A surface that mixes charged side chains with exposed hydrophobic ones poses a double problem: a binder must cover the nonpolar atoms while compensating any charges it removes from water. The site considered here, on a polymerase beta nucleotidyltransferase domain-containing protein from Bacteria candidate phyla, was such a surface, and the binder was a nanobody.

Target sequence: MSKADVKKIVKKYAKNLHKSDFPFSAIYLFGSHVTGKARKWSDIDVAVISNKLKGNKEKNILRLWQLRRDIDTRIEPLGFTVREFQNDEDPMVYEIRKTGIRIM

Starting nanobody: EVQLVESGGGLVQPGGSLRLSCAASGFLFEAYYNYWVRQAPGKGLEWVSEIKPFDGSTKYADSVEGRFTISRDNAKNTLYLQMNSLRPEDTAVYYCAKDKRSGRAPTLEDLSRGQGTLVTVSS

The predicted pose of the binder on its target:
């Protein structure tokens, strides 16, 4: 699967979040599909930056997983509040900021 | 505080069955990847099984596929491993584990895990 195909899938996911009243500030693609190490069955790592995650965090994480269902089940959403995504001491935030591709 | 407590281990003959349980507190299993991992005497950690957040899709190591079943009871916040057709090589300390973050952990050492429960399979 090409990087362009993966970006299309992530854009569909982002549109589905918007359509489903899940607001977000940014969406990033990261992980193996960005670094070129992806295999055919690799997960599609997607960071969703949204202050909706300030409240009912676990419920909203589950919502992110629910909303991938009709898009692509390889999508692996990872949620951050805006504040959490500003913390460069978090190794995951550092990786996404350094190597990720902003899709939305 | 996140806590994971495994139980259900014991001594069983080859061909036998055991059901392991893992009670969680301080978080909801449904919101994270959950795992069973094991450590045989003198060996490193081995991934056994995983269950995804939300829809509960499962995966298994080749060595246990068809014999072991991971499951999750969201109402009880409890993870299970049903182990059937046990073999001597399944002898290990079994750990329930979860991702420390809301995503999938990069290595087994990055998982939060309990104290473990010993399974011994011997005639």

All structures and outcomes below were predicted by computer and judged at the interface, not measured. Numbering runs sequentially along each chain, without an antibody scheme. Every mutation was made in the binder and compared with the baseline, the best design up to that point.

S102L, in CDR3, made predicted binding far stronger than that of the starting design. Serine had rested against target I61, whereas leucine also reached K57 and E58 on the same helix, probably covering more nonpolar surface. Elsewhere, binder R104 gained a salt bridge to target E76, and binder L28 met target K59. This mutant became the baseline.

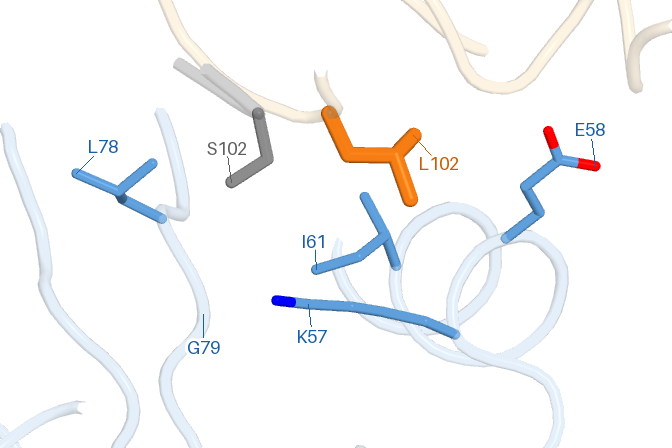
S102L is shown with the old side chain in gray, the new one in orange, and target K57, E58, I61 and L78 in blue. Each close-up shows one of several predicted models, with close polar atoms joined by dashes; the text counts only contacts that most of the models share.

F54W with L102M scored far below the baseline. Binder F54, in CDR2, had lain across target L62, W65, Q66 and R69, with binder L102 on the neighboring helical stretch. The mutant could not be placed reliably, so neither its contacts nor each mutation's share of the loss could be read.

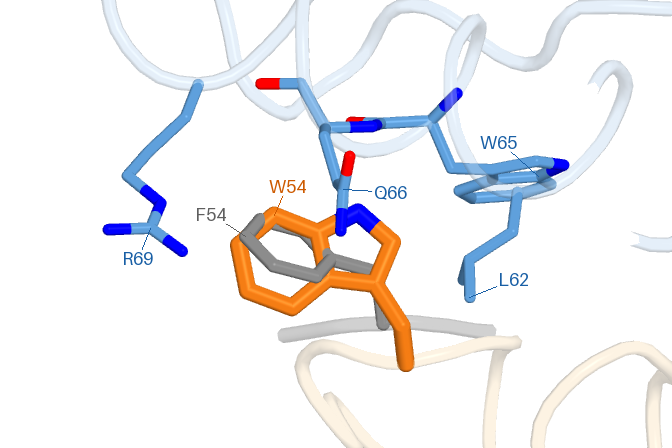
F54W is shown with target L62, W65, Q66 and R69.

S57G with P106R gave a far better predicted binder. In CDR2, serine had only grazed target R68, and glycine had no consistent partner. In CDR3, arginine reached target M92, where proline had made no lasting contact, while binder L28 left target K59. The new packing may have helped, but the mutations were not tested separately. Both were carried forward.

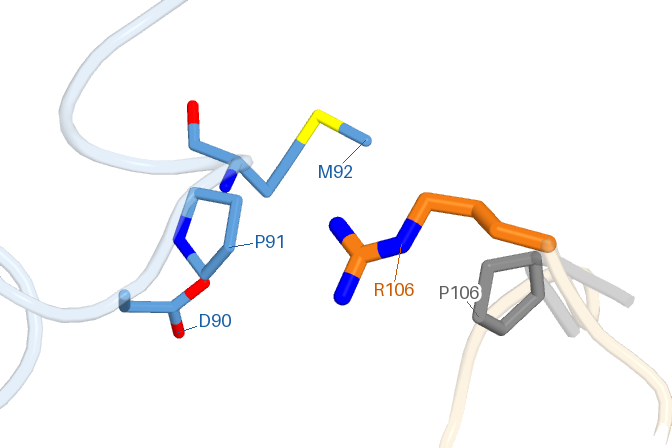
P106R is shown with target D90, P91 and M92.

D55T, in CDR2, was far inferior by the score. Aspartate had formed a salt bridge with target R68, and the mutant had no dependable binding geometry. Neutral threonine cannot replace a carboxylate, which suggests that the charge pair mattered.

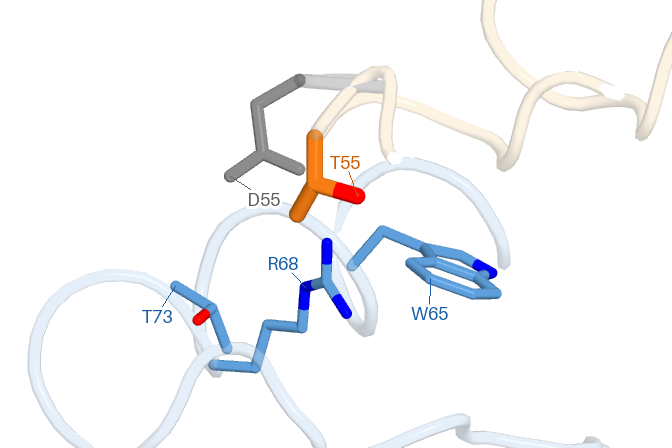
D55T is laid onto the baseline's pose beside target W65, R68 and T73.

With L28K, in CDR1, predicted binding was much weaker. Lysine kept leucine's backbone hydrogen bond to target E58 and its packing against target E58 and L62, and binder A31 gained contact with that same L62. The contacts did not explain the loss.

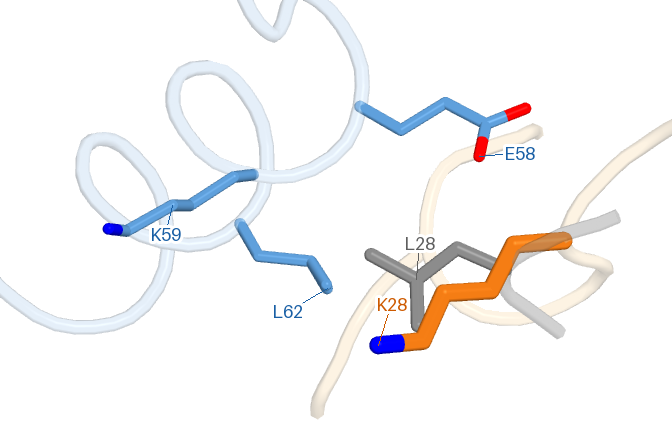
L28K is shown with target E58, K59 and L62.

R104N, in CDR3, scored below the baseline. Arginine had formed salt bridges with target D43 and E76, but the shorter, neutral asparagine only brushed E76. These acids appeared to favor a long, positively charged partner.

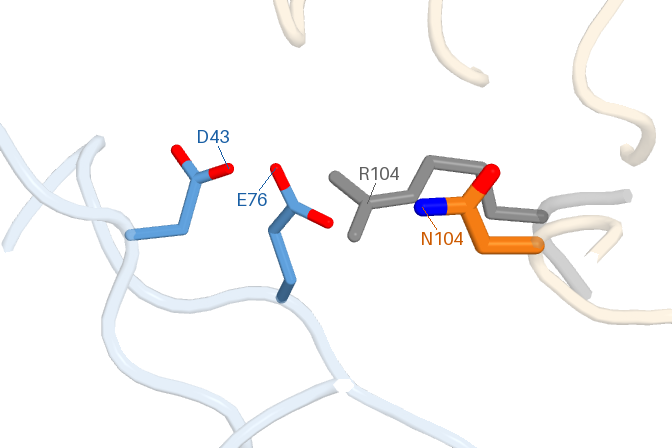
R104N is shown with target D43 and E76.

F54I produced a much poorer predicted binder. Isoleucine still touched target L62, W65 and Q66 but no longer reached R69. Hydrophobicity alone was evidently insufficient, and the ring's reach or flat shape may have counted.

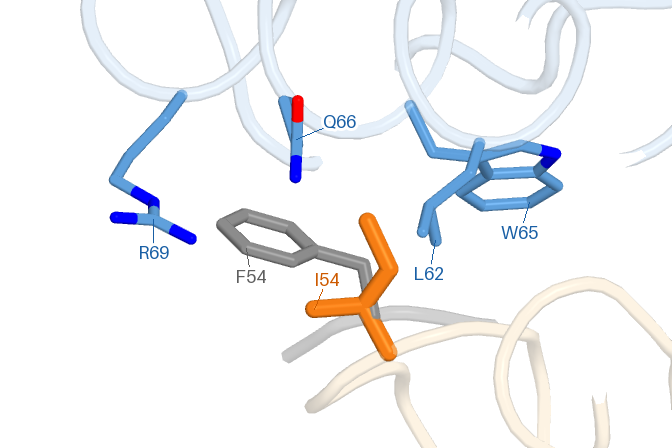
F54I is shown with target L62, W65, Q66 and R69.

G103R, in CDR3, was superior by the score. Glycine had scarcely met target L78. Arginine lay against target L78 and M92 and formed a salt bridge with D90, although binder K52 lost its packing against target E76. A nonpolar stem ending in a positive charge plausibly suited this mixed patch. The mutation joined the baseline.

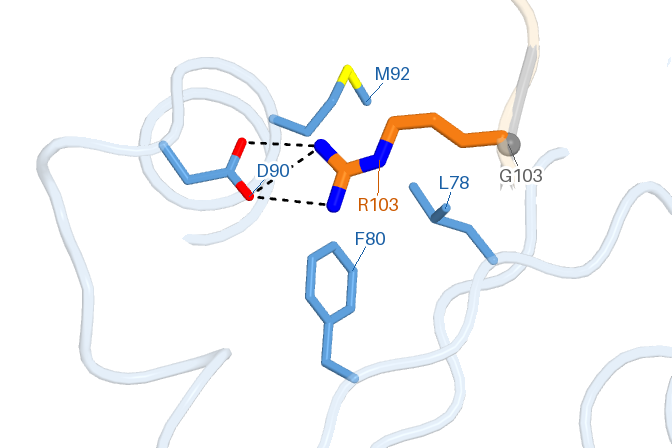
G103R is shown with target L78, F80, D90 and M92.

A31E, in CDR1, scored far below this new baseline. Alanine had sat just within reach of target E58, I61 and L62, and the mutant yielded no trustworthy placement. Crowding, or repulsion from target E58, was a possible cause.

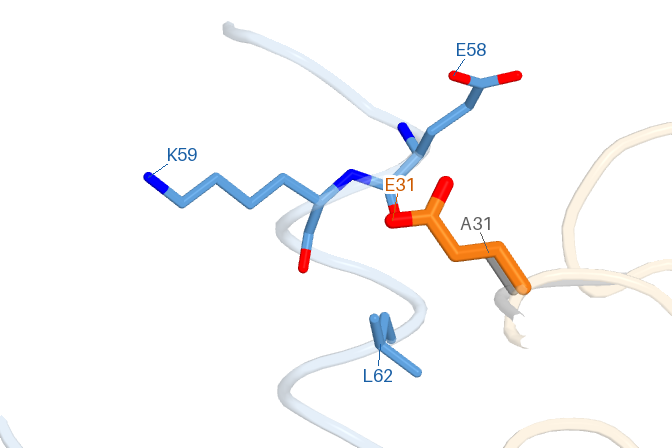
A31E is laid onto the baseline's pose beside target E58, K59 and L62.

Together, Y32K and F54H made predicted binding far weaker. In CDR1, lysine replaced tyrosine's hydrogen bond and packing at target E58 with a salt bridge. Histidine kept target W65 and Q66 but lost L62 and R69. Despite added contacts from binder K52, D55 and R101, binder L28 left target L62, and binder L102 left target E58 and I61. The lost helix packing may have outweighed the gains, though neither mutation could be singled out.

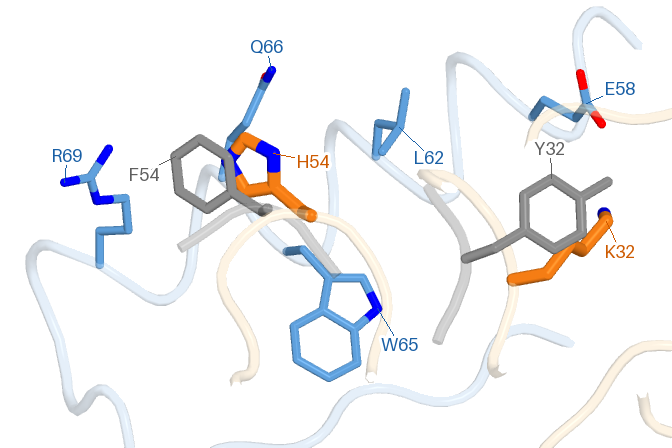
F54H and Y32K are shown with target E58, L62, W65, Q66 and R69.

The A31I mutant was far inferior by the score. Isoleucine turned alanine's glancing contacts with target E58, I61 and L62 into real packing. However, binder L28 lost its backbone hydrogen bond to target E58, and binder K52 and F54 left target W65 and Q66, respectively. Taken with A31E, this suggested that position 31 had to stay small for the surrounding loops to seat well.

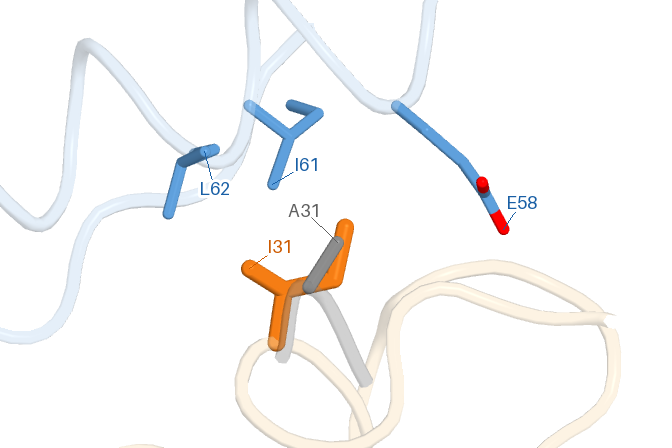
A31I is shown with target E58, I61 and L62.

L28R combined with F54V gave a poorer predicted binder. Arginine preserved leucine's contacts, while valine held target L62 and W65 but lost Q66 and R69. Shorter reach at position 54 was a plausible contributor, though the contacts did not explain why this pair cost less than either L28K or F54I.

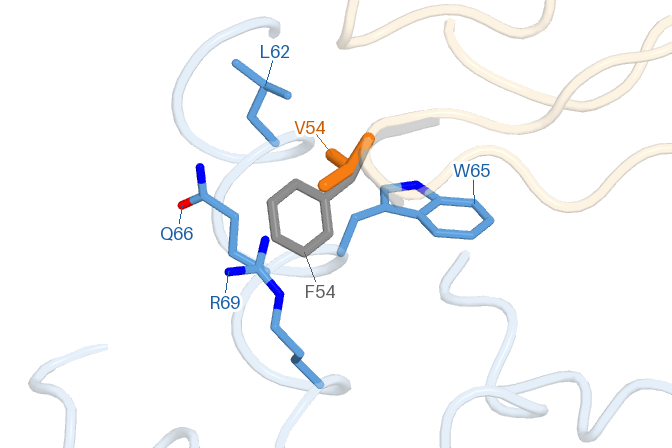
F54V is shown with target L62, W65, Q66 and R69.

E30Y with L102S scored far below the baseline. In CDR1, tyrosine touched target L62 as glutamate had, while serine kept target I61 but gave up K57 and E58. Binder L28 also left target L62, and binder R104 lost its bridge to target D43, although binder A31, K52 and D55 gained contacts. The result agreed with the earlier benefit of S102L, but a cost from E30Y could not be excluded.

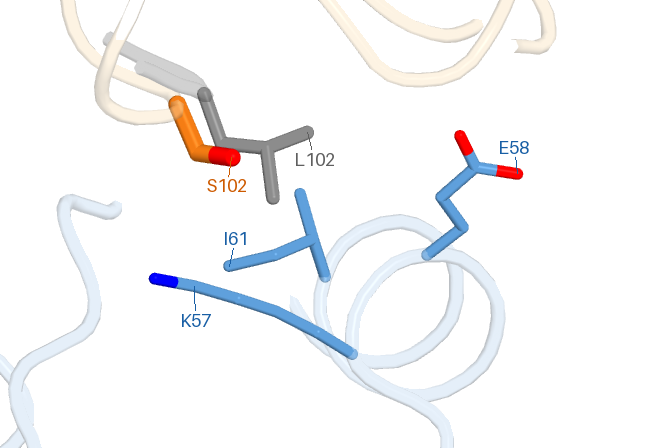
L102S is shown with target K57, E58 and I61.

F54D left predicted binding about the same. Aspartate lost target L62, kept W65 and Q66, and formed a salt bridge with R69 where the ring had packed. Isoleucine, histidine and valine had all lost that arginine, so engaging it, by either packing or charge, may have been what mattered. The baseline retained F54.

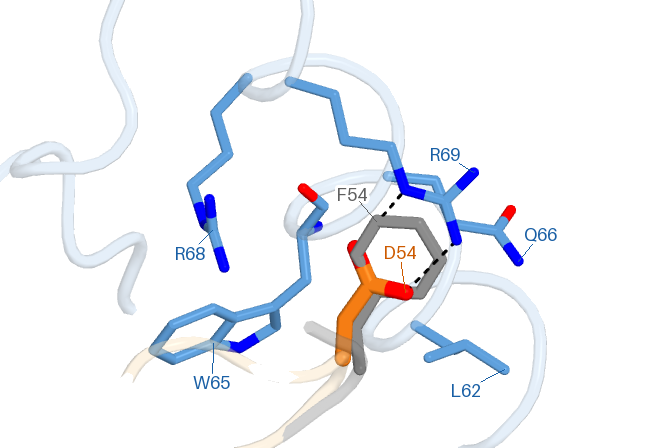
F54D is shown with target L62, W65, Q66, R68 and R69.

Predicted binding was weaker for the mutant carrying E30R and R103K. Position 30 still touched target L62. Lysine at 103 kept target L78 but lost M92 and the bridge to D90, and binder R101 lost its own bridge to that acid. Arginine's longer, broader side chain may have fitted better at 103, although the effect was not isolated.

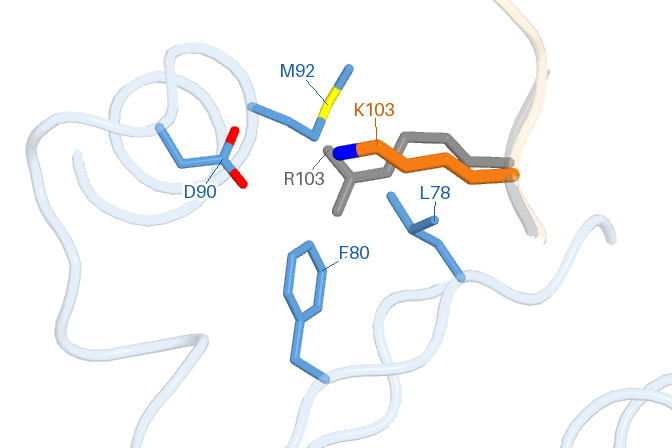
R103K is shown with target L78, F80, D90 and M92.

R106I scored about level with the baseline and was not adopted. Isoleucine lost arginine's contact with target M92 and found no stable substitute. That contact seemed dispensable here, perhaps because binder R103 now also covered the methionine.

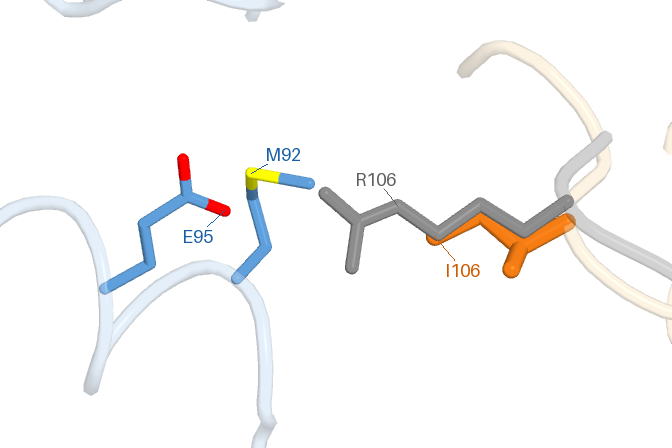
R106I is shown with target M92 and E95.

K52L and P53W, neighbors in CDR2, made a far poorer predicted binder. Leucine kept lysine's packing against target W65 but lost its salt bridges to D43 and E76. Tryptophan touched target Q66, whereas proline had rested on W65. Lost charge pairing, added bulk or a changed loop shape could each have contributed.

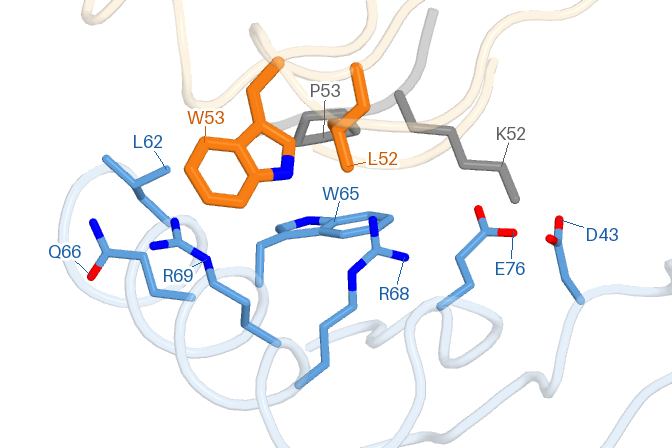
K52L and P53W are shown with target D43, W65, Q66 and E76.

R106W was roughly equivalent by the score, and arginine stayed. Tryptophan kept the contact with target M92 and added target H33 without evident benefit. As with R106I, the position appeared tolerant of very different side chains.

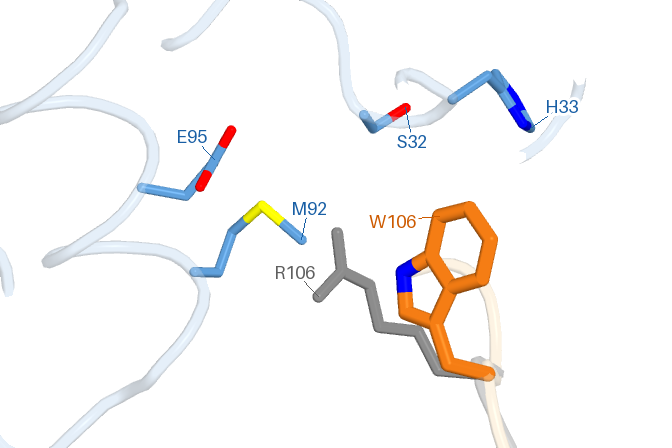
R106W is shown with target S32, H33, M92 and E95.

Y33D with R104K made predicted binding much weaker. In CDR1, tyrosine had packed against target W65 and E76 and hydrogen-bonded to the latter, while aspartate held no consistent contact. Lysine at 104 still bridged to target E76 but exchanged D43 for D45. Among other shifts, binder R103 left target L78 and approached the like charge of target K57. Losing the aromatic ring was a likely cause, though the pairing left this uncertain.

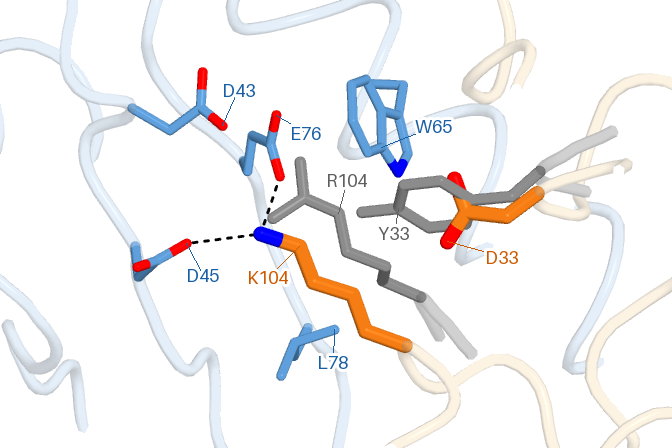
R104K and Y33D are shown with target D43, D45, W65, E76 and L78.

The best design overall carried S57G, S102L, G103R and P106R. It scored far above the start, and its interface was predicted with confidence.

Final nanobody: EVQLVESGGGLVQPGGSLRLSCAASGFLFEAYYNYWVRQAPGKGLEWVSEIKPFDGGTKYADSVEGRFTISRDNAKNTLYLQMNSLRPEDTAVYYCAKDKRLRRARTLEDLSRGQGTLVTVSS

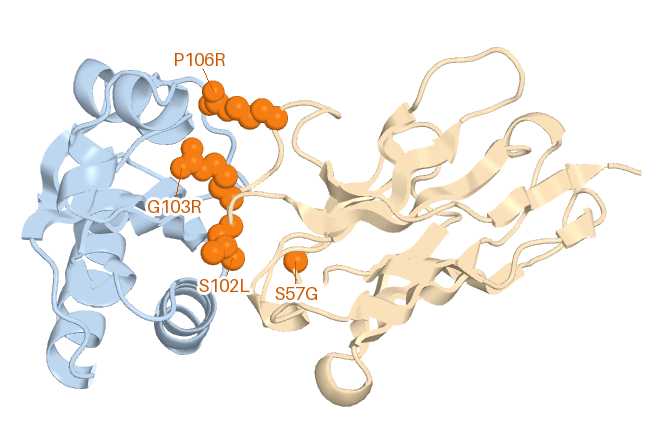
The whole final complex is shown with the target in pale blue, the binder in pale orange, and side chains that differ from the start as orange spheres.

In sum, the predictions favored a binder that covered the target helix from K57 to R69 and paired with the surrounding charges. Along the helix, that meant leucine at binder positions 28 and 102, a small residue at 31 and an aspartate at 55 facing target R68. Position 54 did best with phenylalanine or aspartate, both of which reached target R69. In CDR3, arginine was favored at 103, against target L78, D90 and M92, and at 104, against target D43 and E76. Binder Y32, Y33, K52 and P53 also seemed worth keeping, on the less direct evidence of double mutants, while position 106 was permissive. The predictions argued against enlarging position 31, placing lysine at 28, using a branched aliphatic residue at 54, or removing the charges at 55 and 104.